# Mutating a nanobody against a regulator of ribonuclease activity B domain

An aspartate on a helix of the target met three residues of the starting nanobody's first binding loop, CDR1. The target was a regulator of ribonuclease activity B domain-containing protein from Pseudomonadota. All structures and effects below came from comparing computed models, and none was measured.

Target sequence: MLRDYSQFPDDENGGVLWGMDQDGDDLEIPREMDFSVIFPSEEGALKFATQLLRDGQKVSFAPYEGNAELPWQVQAHPFMVPTHENITGYEEELAKAAKLFGGRNDGWGCVSQCALPE

Starting nanobody: EVQLVESGGGLVQPGGSLRLSCAASGFTISFNTMGWFRQAPGQEREFVAAIENGGGSTDYSDSAEGRFTISRDNAKNTVYLQMNSLKPEDTGVYFCARGNLNPDGVLYLVWGQGTQVTVSS

Computed backbone of the complex, before any changes:
Amino acid sequence: MLRDYSQFPDDENGGVLWGMDQDGDDLEIPREMDFSVIFPSEEGALKFATQLLRDGQKVSFAPYEGNAELPWQVQAHPFMVPTHENITGYEEELAKAAKLFGGRNDGWGCVSQCALPE
Amino acid sequence: EVQLVESGGGLVQPGGSLRLSCAASGFTISFNTMGWFRQAPGQEREFVAAIENGGGSTDYSDSAEGRFTISRDNAKNTVYLQMNSLKPEDTGVYFCARGNLNPDGVLYLVWGQGTQVTVSS
Repeated sequence: MLRDYSQFPDDENGGVLWGMDQDGDDLEIPREMDFSVIFPSEEGALKFATQLLRDGQKVSFAPYEGNAELPWQVQAHPFMVPTHENITGYEEELAKAAKLFGGRNDGWGCVSQCALPE
Repeated sequence: EVQLVESGGGLVQPGGSLRLSCAASGFTISFNTMGWFRQAPGQEREFVAAIENGGGSTDYSDSAEGRFTISRDNAKNTVYLQMNSLKPEDTGVYFCARGNLNPDGVLYLVWGQGTQVTVSS
């Protein structure tokens, strides 16, 4: 299949989405997403998580072992259709909110939604 | 305290335009699906338009498509409904709502008080 750059722009998120599509993920199916934000302090992470809860977002909070300088992770779990626009827009808003508490985005993921074989 | 306050309604002639505003407080609109609904006397509340969280994809009812535009200003935490080419059948109380997408669709649980729109000669 030829890559549609309007759906899969030539950037990091576009590349990930293109890879998911080529692996058989039906990207029209909405799913719960995992957007990660990491923090240098527990206090900052918990304040950010609290603000997201006030914003009506599903969140999780845990220690993070992937970066010794930013050892606290908050994830936001919106249910969405994983379009490039939706993912990139949500990341932008998370980055703005996290900056107030010393955090930064650390990527996103979701469970794939592949069509069952016939 | 989560609140939605609609404004901008009024009396307008057929073919006219109005811009409705929905000021949100106590939450960040860009993390939520925001919608406009309307209700004519004796009718059920009906969907008009929605703007999705994140990237801001929009959706419209058949009657609104091509005439109405939903938008948002994240810095002002405000959602808008630009209504053009208004018809008498657009008359009703317009409500702003906050929703979240779930497997069963968008669930709207936070509502404003509404603003009256009247389209008549």

Numbering runs sequentially along each chain, without an antibody scheme. The aspartate, target D55, hydrogen-bonded with binder T28 and N32. Together with target L52, Q57, Y90, E93 and L94, it also surrounded binder F31. CDR2 reached target E85, while L101 and P103 of CDR3 rested on target F79.

## 1. G56Y

G56Y, in CDR2, had no clear predicted effect and was not kept. The glycine had no stable contact, and the tyrosine only grazed target E85, leaving its large ring almost unused.

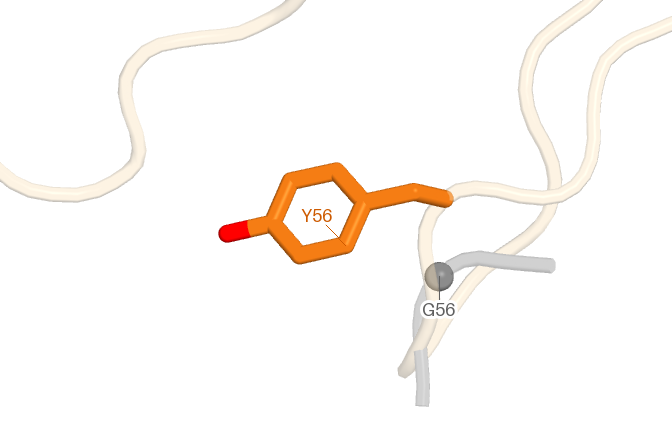
G56Y is shown with the old residue gray and the new orange, with no target residue (blue in other close-ups) near enough to draw. Each close-up shows one of several predicted models, with close polar atoms joined by dashes; the text counts only contacts that most of the models share.

## 2. P103R

The CDR3 mutation P103R was also predicted to be neutral, so the parent sequence stood. Proline lay against target F79, whereas arginine only brushed it, suggesting that this packing was dispensable.

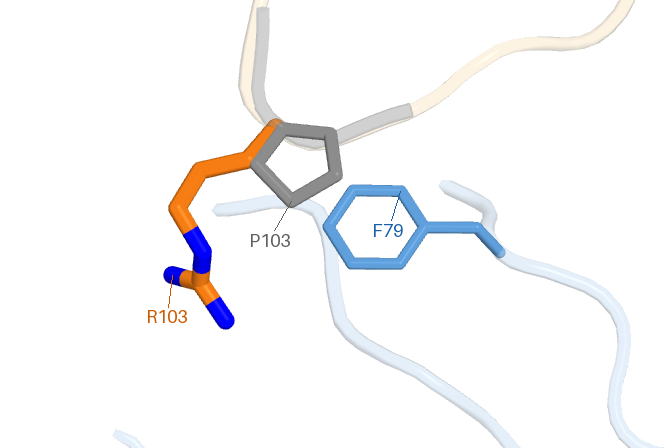
P103R is shown beside target F79.

## 3. N53Q and G56S

Together, N53Q and G56S in CDR2 were predicted to stabilize the complex, and both entered the parent sequence. N53 had only skimmed target P78, N86 and Y90, but the longer glutamine hydrogen-bonded to the backbone of target F79. S56 bonded to target E85 through both backbone and side chain.

Elsewhere, binder R98 and N100 gained hydrogen bonds to the target backbone at R54 and G56, respectively, while binder T28 lost its side-chain bond to D55. The added bonds probably explained the gain, but neither mutation could be credited alone.

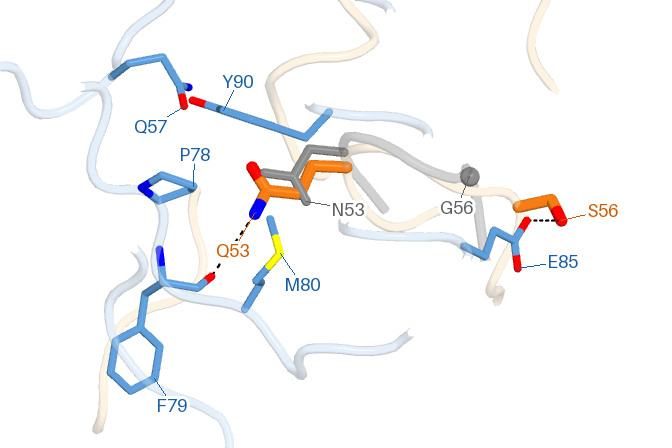
N53Q and G56S are shown with target residues including F79, E85 and Y90.

## 4. F31Y and G55P

Combining F31Y in CDR1 with G55P in CDR2 had a strongly negative predicted effect, and the nanobody could not be placed reliably. Tyrosine may have pushed a hydroxyl toward target L52 and L94, or proline may have strained the loop near target E85 and N86.

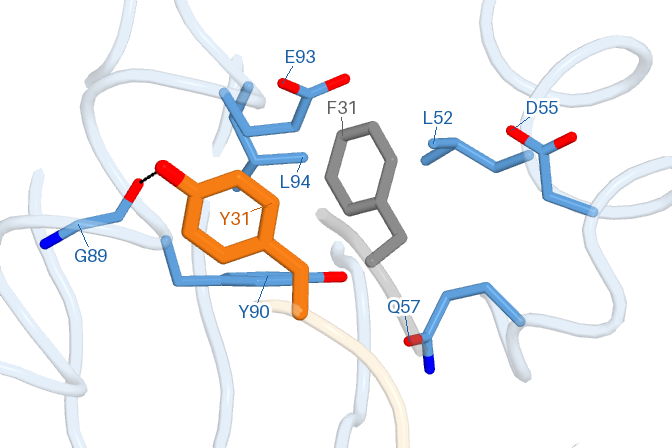
F31Y is shown among target residues including L52, Y90 and L94.

## 5. F31L and L101R

The variant carrying F31L and L101R was predicted to destabilize the complex and was dropped. L31 kept the backbone hydrogen bond to target Q57 but no longer reached L52 or L94. R101 still lay against target F79. Reduced hydrophobic packing at position 31 was one possible cause, although the pair could not establish it.

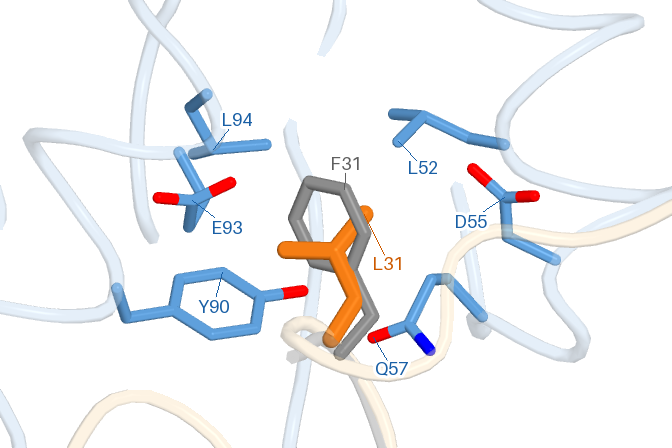
F31L is shown with target L52, D55, Q57, Y90, E93 and L94.

## 6. F31L and Q53L

Pairing F31L with Q53L left predicted stability about the same, and neither was adopted. L31 lost packing against target L52, Q57 and L94. L53 exchanged the bond to target F79 for nonpolar contact with M80 and Y90, and binder E52 gained a hydrogen bond to target N86. These gains may have offset the losses.

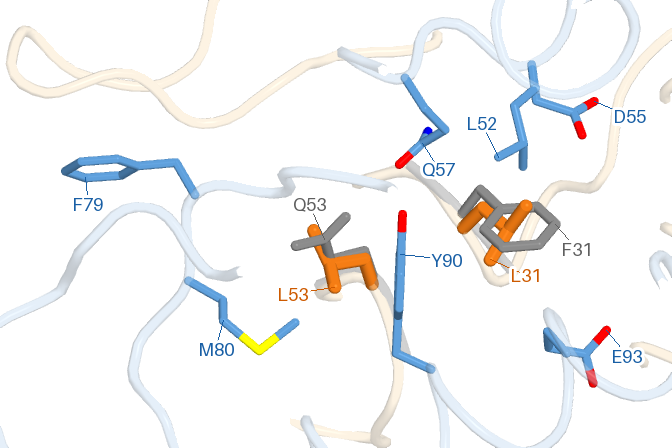
F31L and Q53L are shown with target residues including F79, M80 and Y90.

## 7. F31L

On its own, F31L was predicted to destabilize the complex greatly, so F31 stayed. The aromatic ring had filled the pocket between target D55 and Y90, while the leucine variant gave no dependable binding geometry. By comparison, the second mutations in variants 5 and 6 appeared to have cushioned this change.

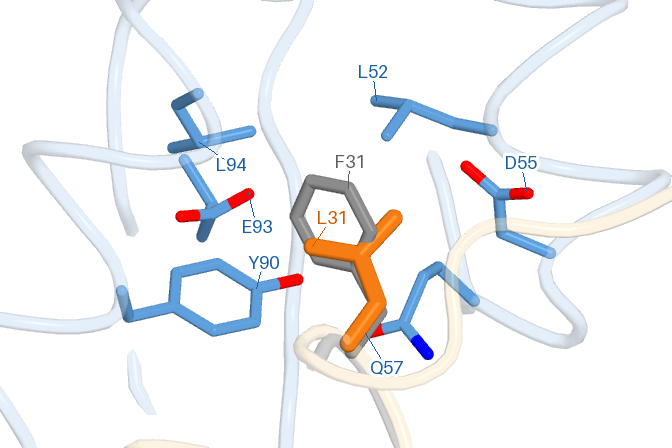
F31L is overlaid on the earlier pose, among target residues including L52, Y90 and L94.

## 8. G55E

G55E made little predicted difference and was set aside. Where glycine had lightly touched target E85 and N86, glutamate put a negative charge near E85, and binder S56 lost its bonds to that residue. The contacts did not explain why this was tolerated.

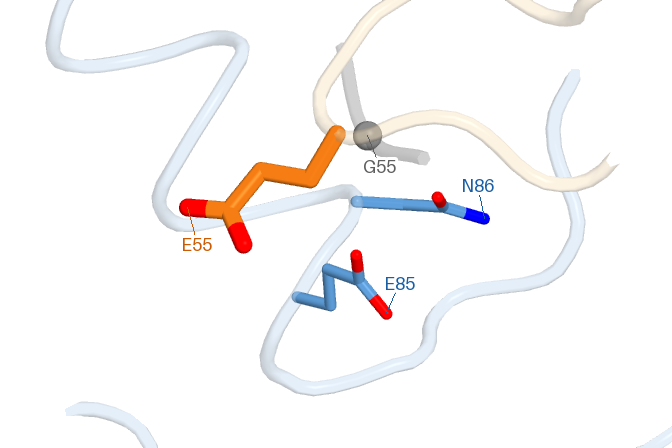
G55E is shown beside target E85 and N86.

## 9. T28Y and R98L

The predicted effect of T28Y in CDR1 with R98L in CDR3 was strongly negative, with no reliable arrangement of the complex. The backbone of T28 had bonded to target D55, and R98 to the backbone of target R54. A leucine side chain cannot donate that bond, and tyrosine may have crowded CDR1.

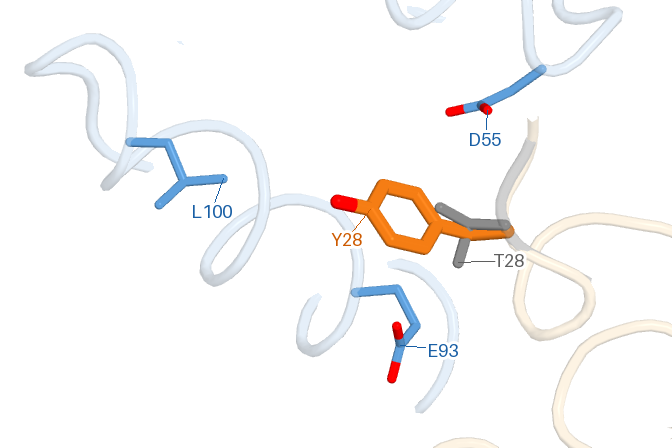
T28Y is overlaid on the earlier pose, with target D55, E93 and L100.

## 10. N32Y and R98E

N32Y with R98E was predicted to destabilize the complex severely, leaving its geometry uncertain. Both original side chains had bonded to the target backbone, at D55 and R54. Glutamate cannot donate to a carbonyl and tyrosine is much longer than asparagine, so either could have been responsible.

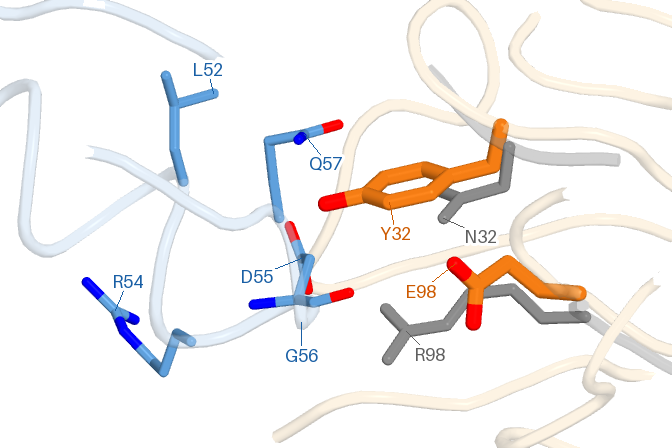
N32Y and R98E are shown with target L52, R54, D55, G56 and Q57.

## 11. F27W and T28I

The adjacent CDR1 mutations F27W and T28I had a large negative predicted effect. F27 had leaned on target D55 while the backbone of T28 bonded to it. Bulkier residues may have displaced this segment, but no trustworthy model emerged to show it.

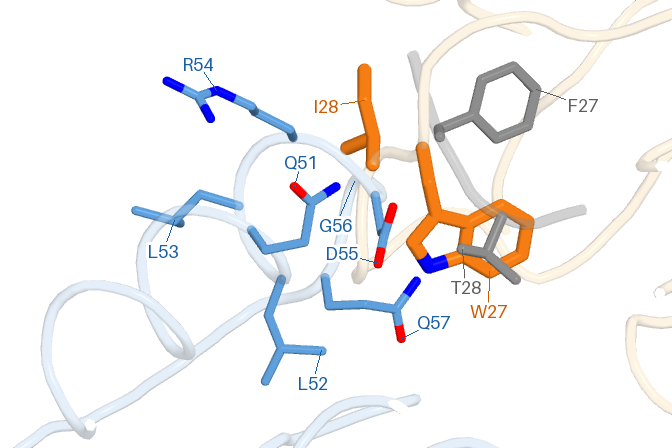
F27W and T28I are overlaid on the earlier pose, along target Q51 to Q57.

## 12. S30G

For S30G in CDR1, the predicted effect was positive, and the mutation was carried forward. Serine had touched and hydrogen-bonded to target E93, which glycine hardly reached. Lost contacts could not explain a gain, but glycine's flexibility may have let the loop settle better.

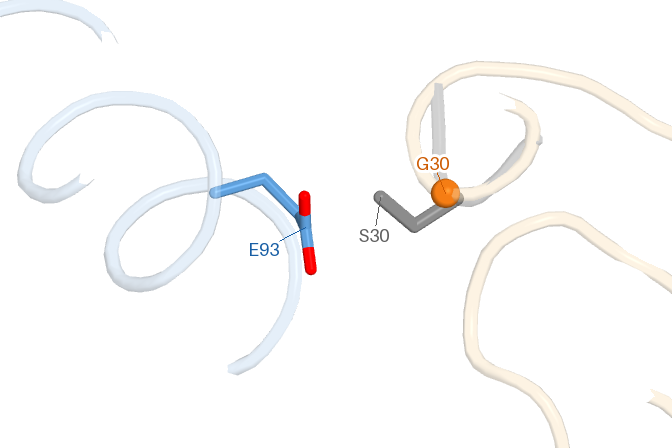
S30G is shown beside target E93.

## 13. F31L

Introduced next to G30, F31L was predicted to stabilize the complex and joined the parent sequence. Leucine gave up packing against target L52 and Q57 but retained D55, Y90, E93, L94 and the backbone bond to Q57. Binder N32 gained a hydrogen bond to target Q57, the backbone of binder G55 bonded to target N86, and framework N74 met target E93.

Only S30G separated this variant from variant 7, where the same mutation had fared very poorly. Glycine perhaps allowed the nanobody to close in around the smaller side chain.

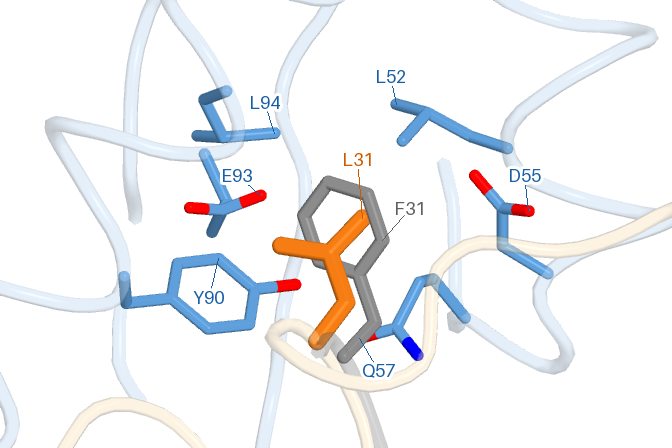
F31L is shown among target residues including D55, Q57, Y90 and E93.

## 14. S56G and L107E

S56G in CDR2 with L107E in CDR3 had a positive predicted effect, and both were kept. The restored glycine lost the bonds to target E85 and only grazed N86. Position 107 made no lasting contact before or after.

Binder Q53 and N100 recovered bonds to the backbone of target F79 and G56, which had lapsed in the parent, while binder E52 lost a bond to target N86. The loops may have shifted favorably, though the contribution of each mutation remained unresolved.

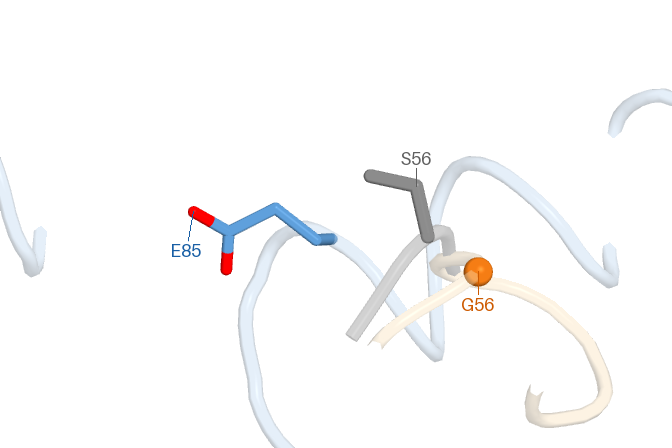
S56G is shown beside target E85.

## 15. Q53F

Q53F was predicted to destabilize the complex sharply and was rejected. The ring lay against target M80, N86 and Y90 but could not bond to the F79 backbone. Hydrogen bonds from binder N32, G55 and N100 to target Q57, N86 and G56 also vanished. Since leucine had been tolerated in variant 6, the ring's bulk may have mattered more than its nonpolar character.

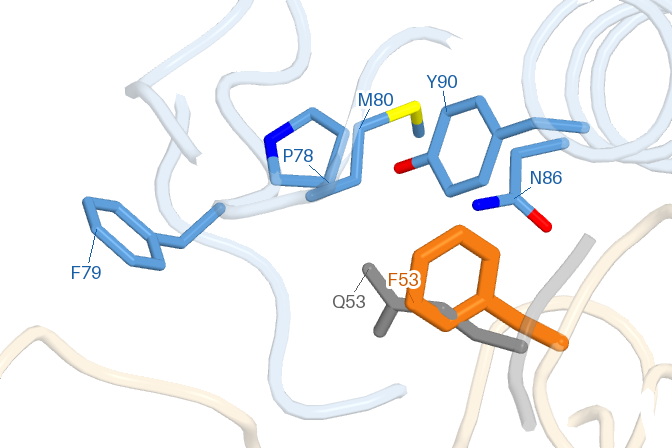
Q53F is shown with target P78, F79, M80, N86 and Y90.

## 16. E52L and G54R

The CDR2 pair E52L and G54R had a strongly negative predicted effect and yielded no credible placement. E52 had sat close to target N86, and G54 close to the helix bearing target E85, N86, G89 and Y90. There may have been too little room there for arginine, although E52L could also have contributed.

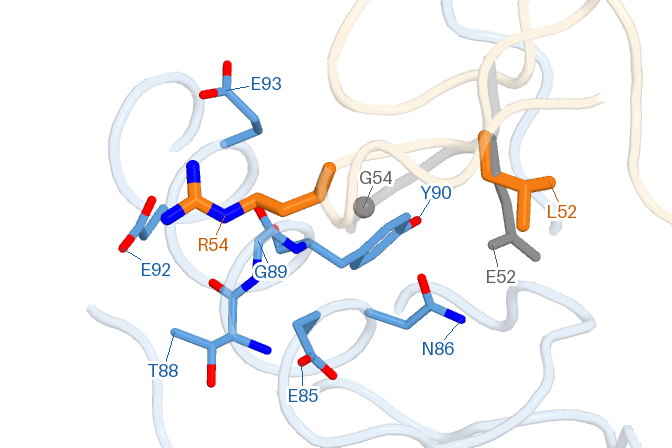
E52L and G54R are overlaid on the earlier pose, with target residues including N86, G89 and Y90.

## 17. L31N

L31N was predicted to destabilize the complex greatly, and the nanobody's position became uncertain. Leucine had nestled against target D55, Y90 and E93. Asparagine is similar in size but polar, so the pocket probably needed a hydrophobic occupant.

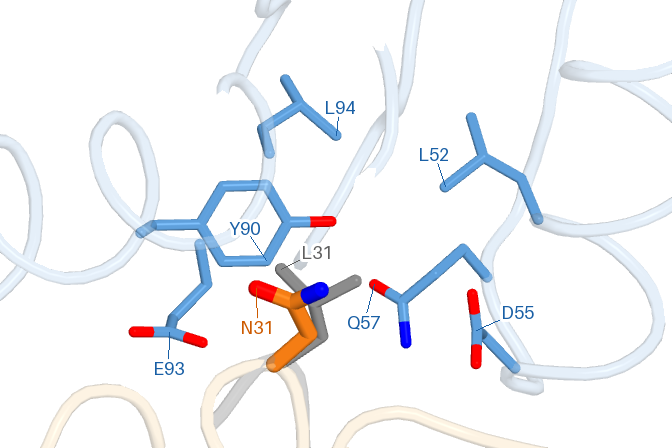
L31N is overlaid on the earlier pose, among target residues including D55, Y90 and E93.

## 18. F27L and N32R

With F27L and N32R, the predicted effect was strongly negative, and no convincing complex was obtained. Leucine may have weakened the contact of F27 with target D55. Arginine, despite the acidic neighbor, may have been too long to reproduce the bonds from N32 to target Q57 and the D55 backbone.

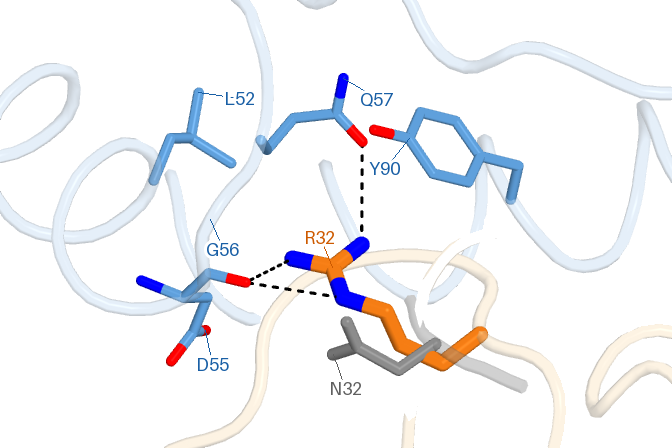
N32R is shown with target L52, D55, G56, Q57 and Y90.

## What the predictions favored

The best design was variant 14, which carried S30G, F31L, N53Q and L107E. Its interface was modelled with confidence, and its predicted improvement over the start was large.

Final nanobody: EVQLVESGGGLVQPGGSLRLSCAASGFTIGLNTMGWFRQAPGQEREFVAAIEQGGGSTDYSDSAEGRFTISRDNAKNTVYLQMNSLKPEDTGVYFCARGNLNPDGVEYLVWGQGTQVTVSS

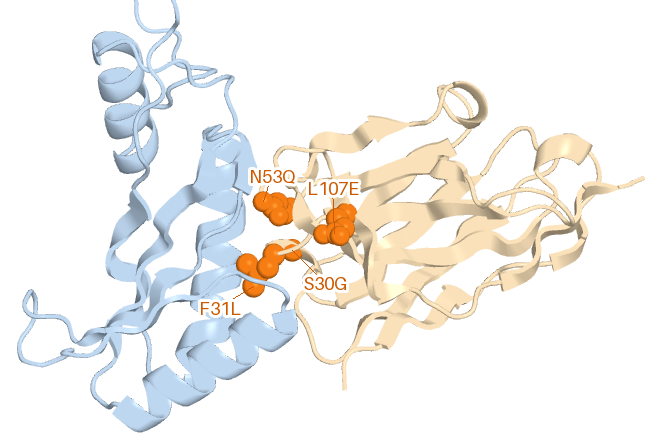
The final complex is shown with the target pale blue, the binder pale orange and side chains that differ from the start as orange spheres.

The predictions favored a hydrophobic residue at binder position 31, against target D55, Y90 and E93. Leucine surpassed phenylalanine there only with glycine at position 30. Around it, binder F27 and the T28 backbone held target D55, framework N74 engaged target E93, and L101 and P103 covered target F79, although the proline was replaceable.

They also favored hydrogen-bond donors able to reach the target backbone: binder N32, Q53, R98 and N100 met target D55, F79, R54 and G56, respectively. The clearest things to avoid were a polar residue such as asparagine at 31 and an aromatic ring at 53. Replacing F27, T28, N32, E52, G54 or R98, or placing proline at 55, also accompanied large predicted losses, but that evidence came only from paired mutations.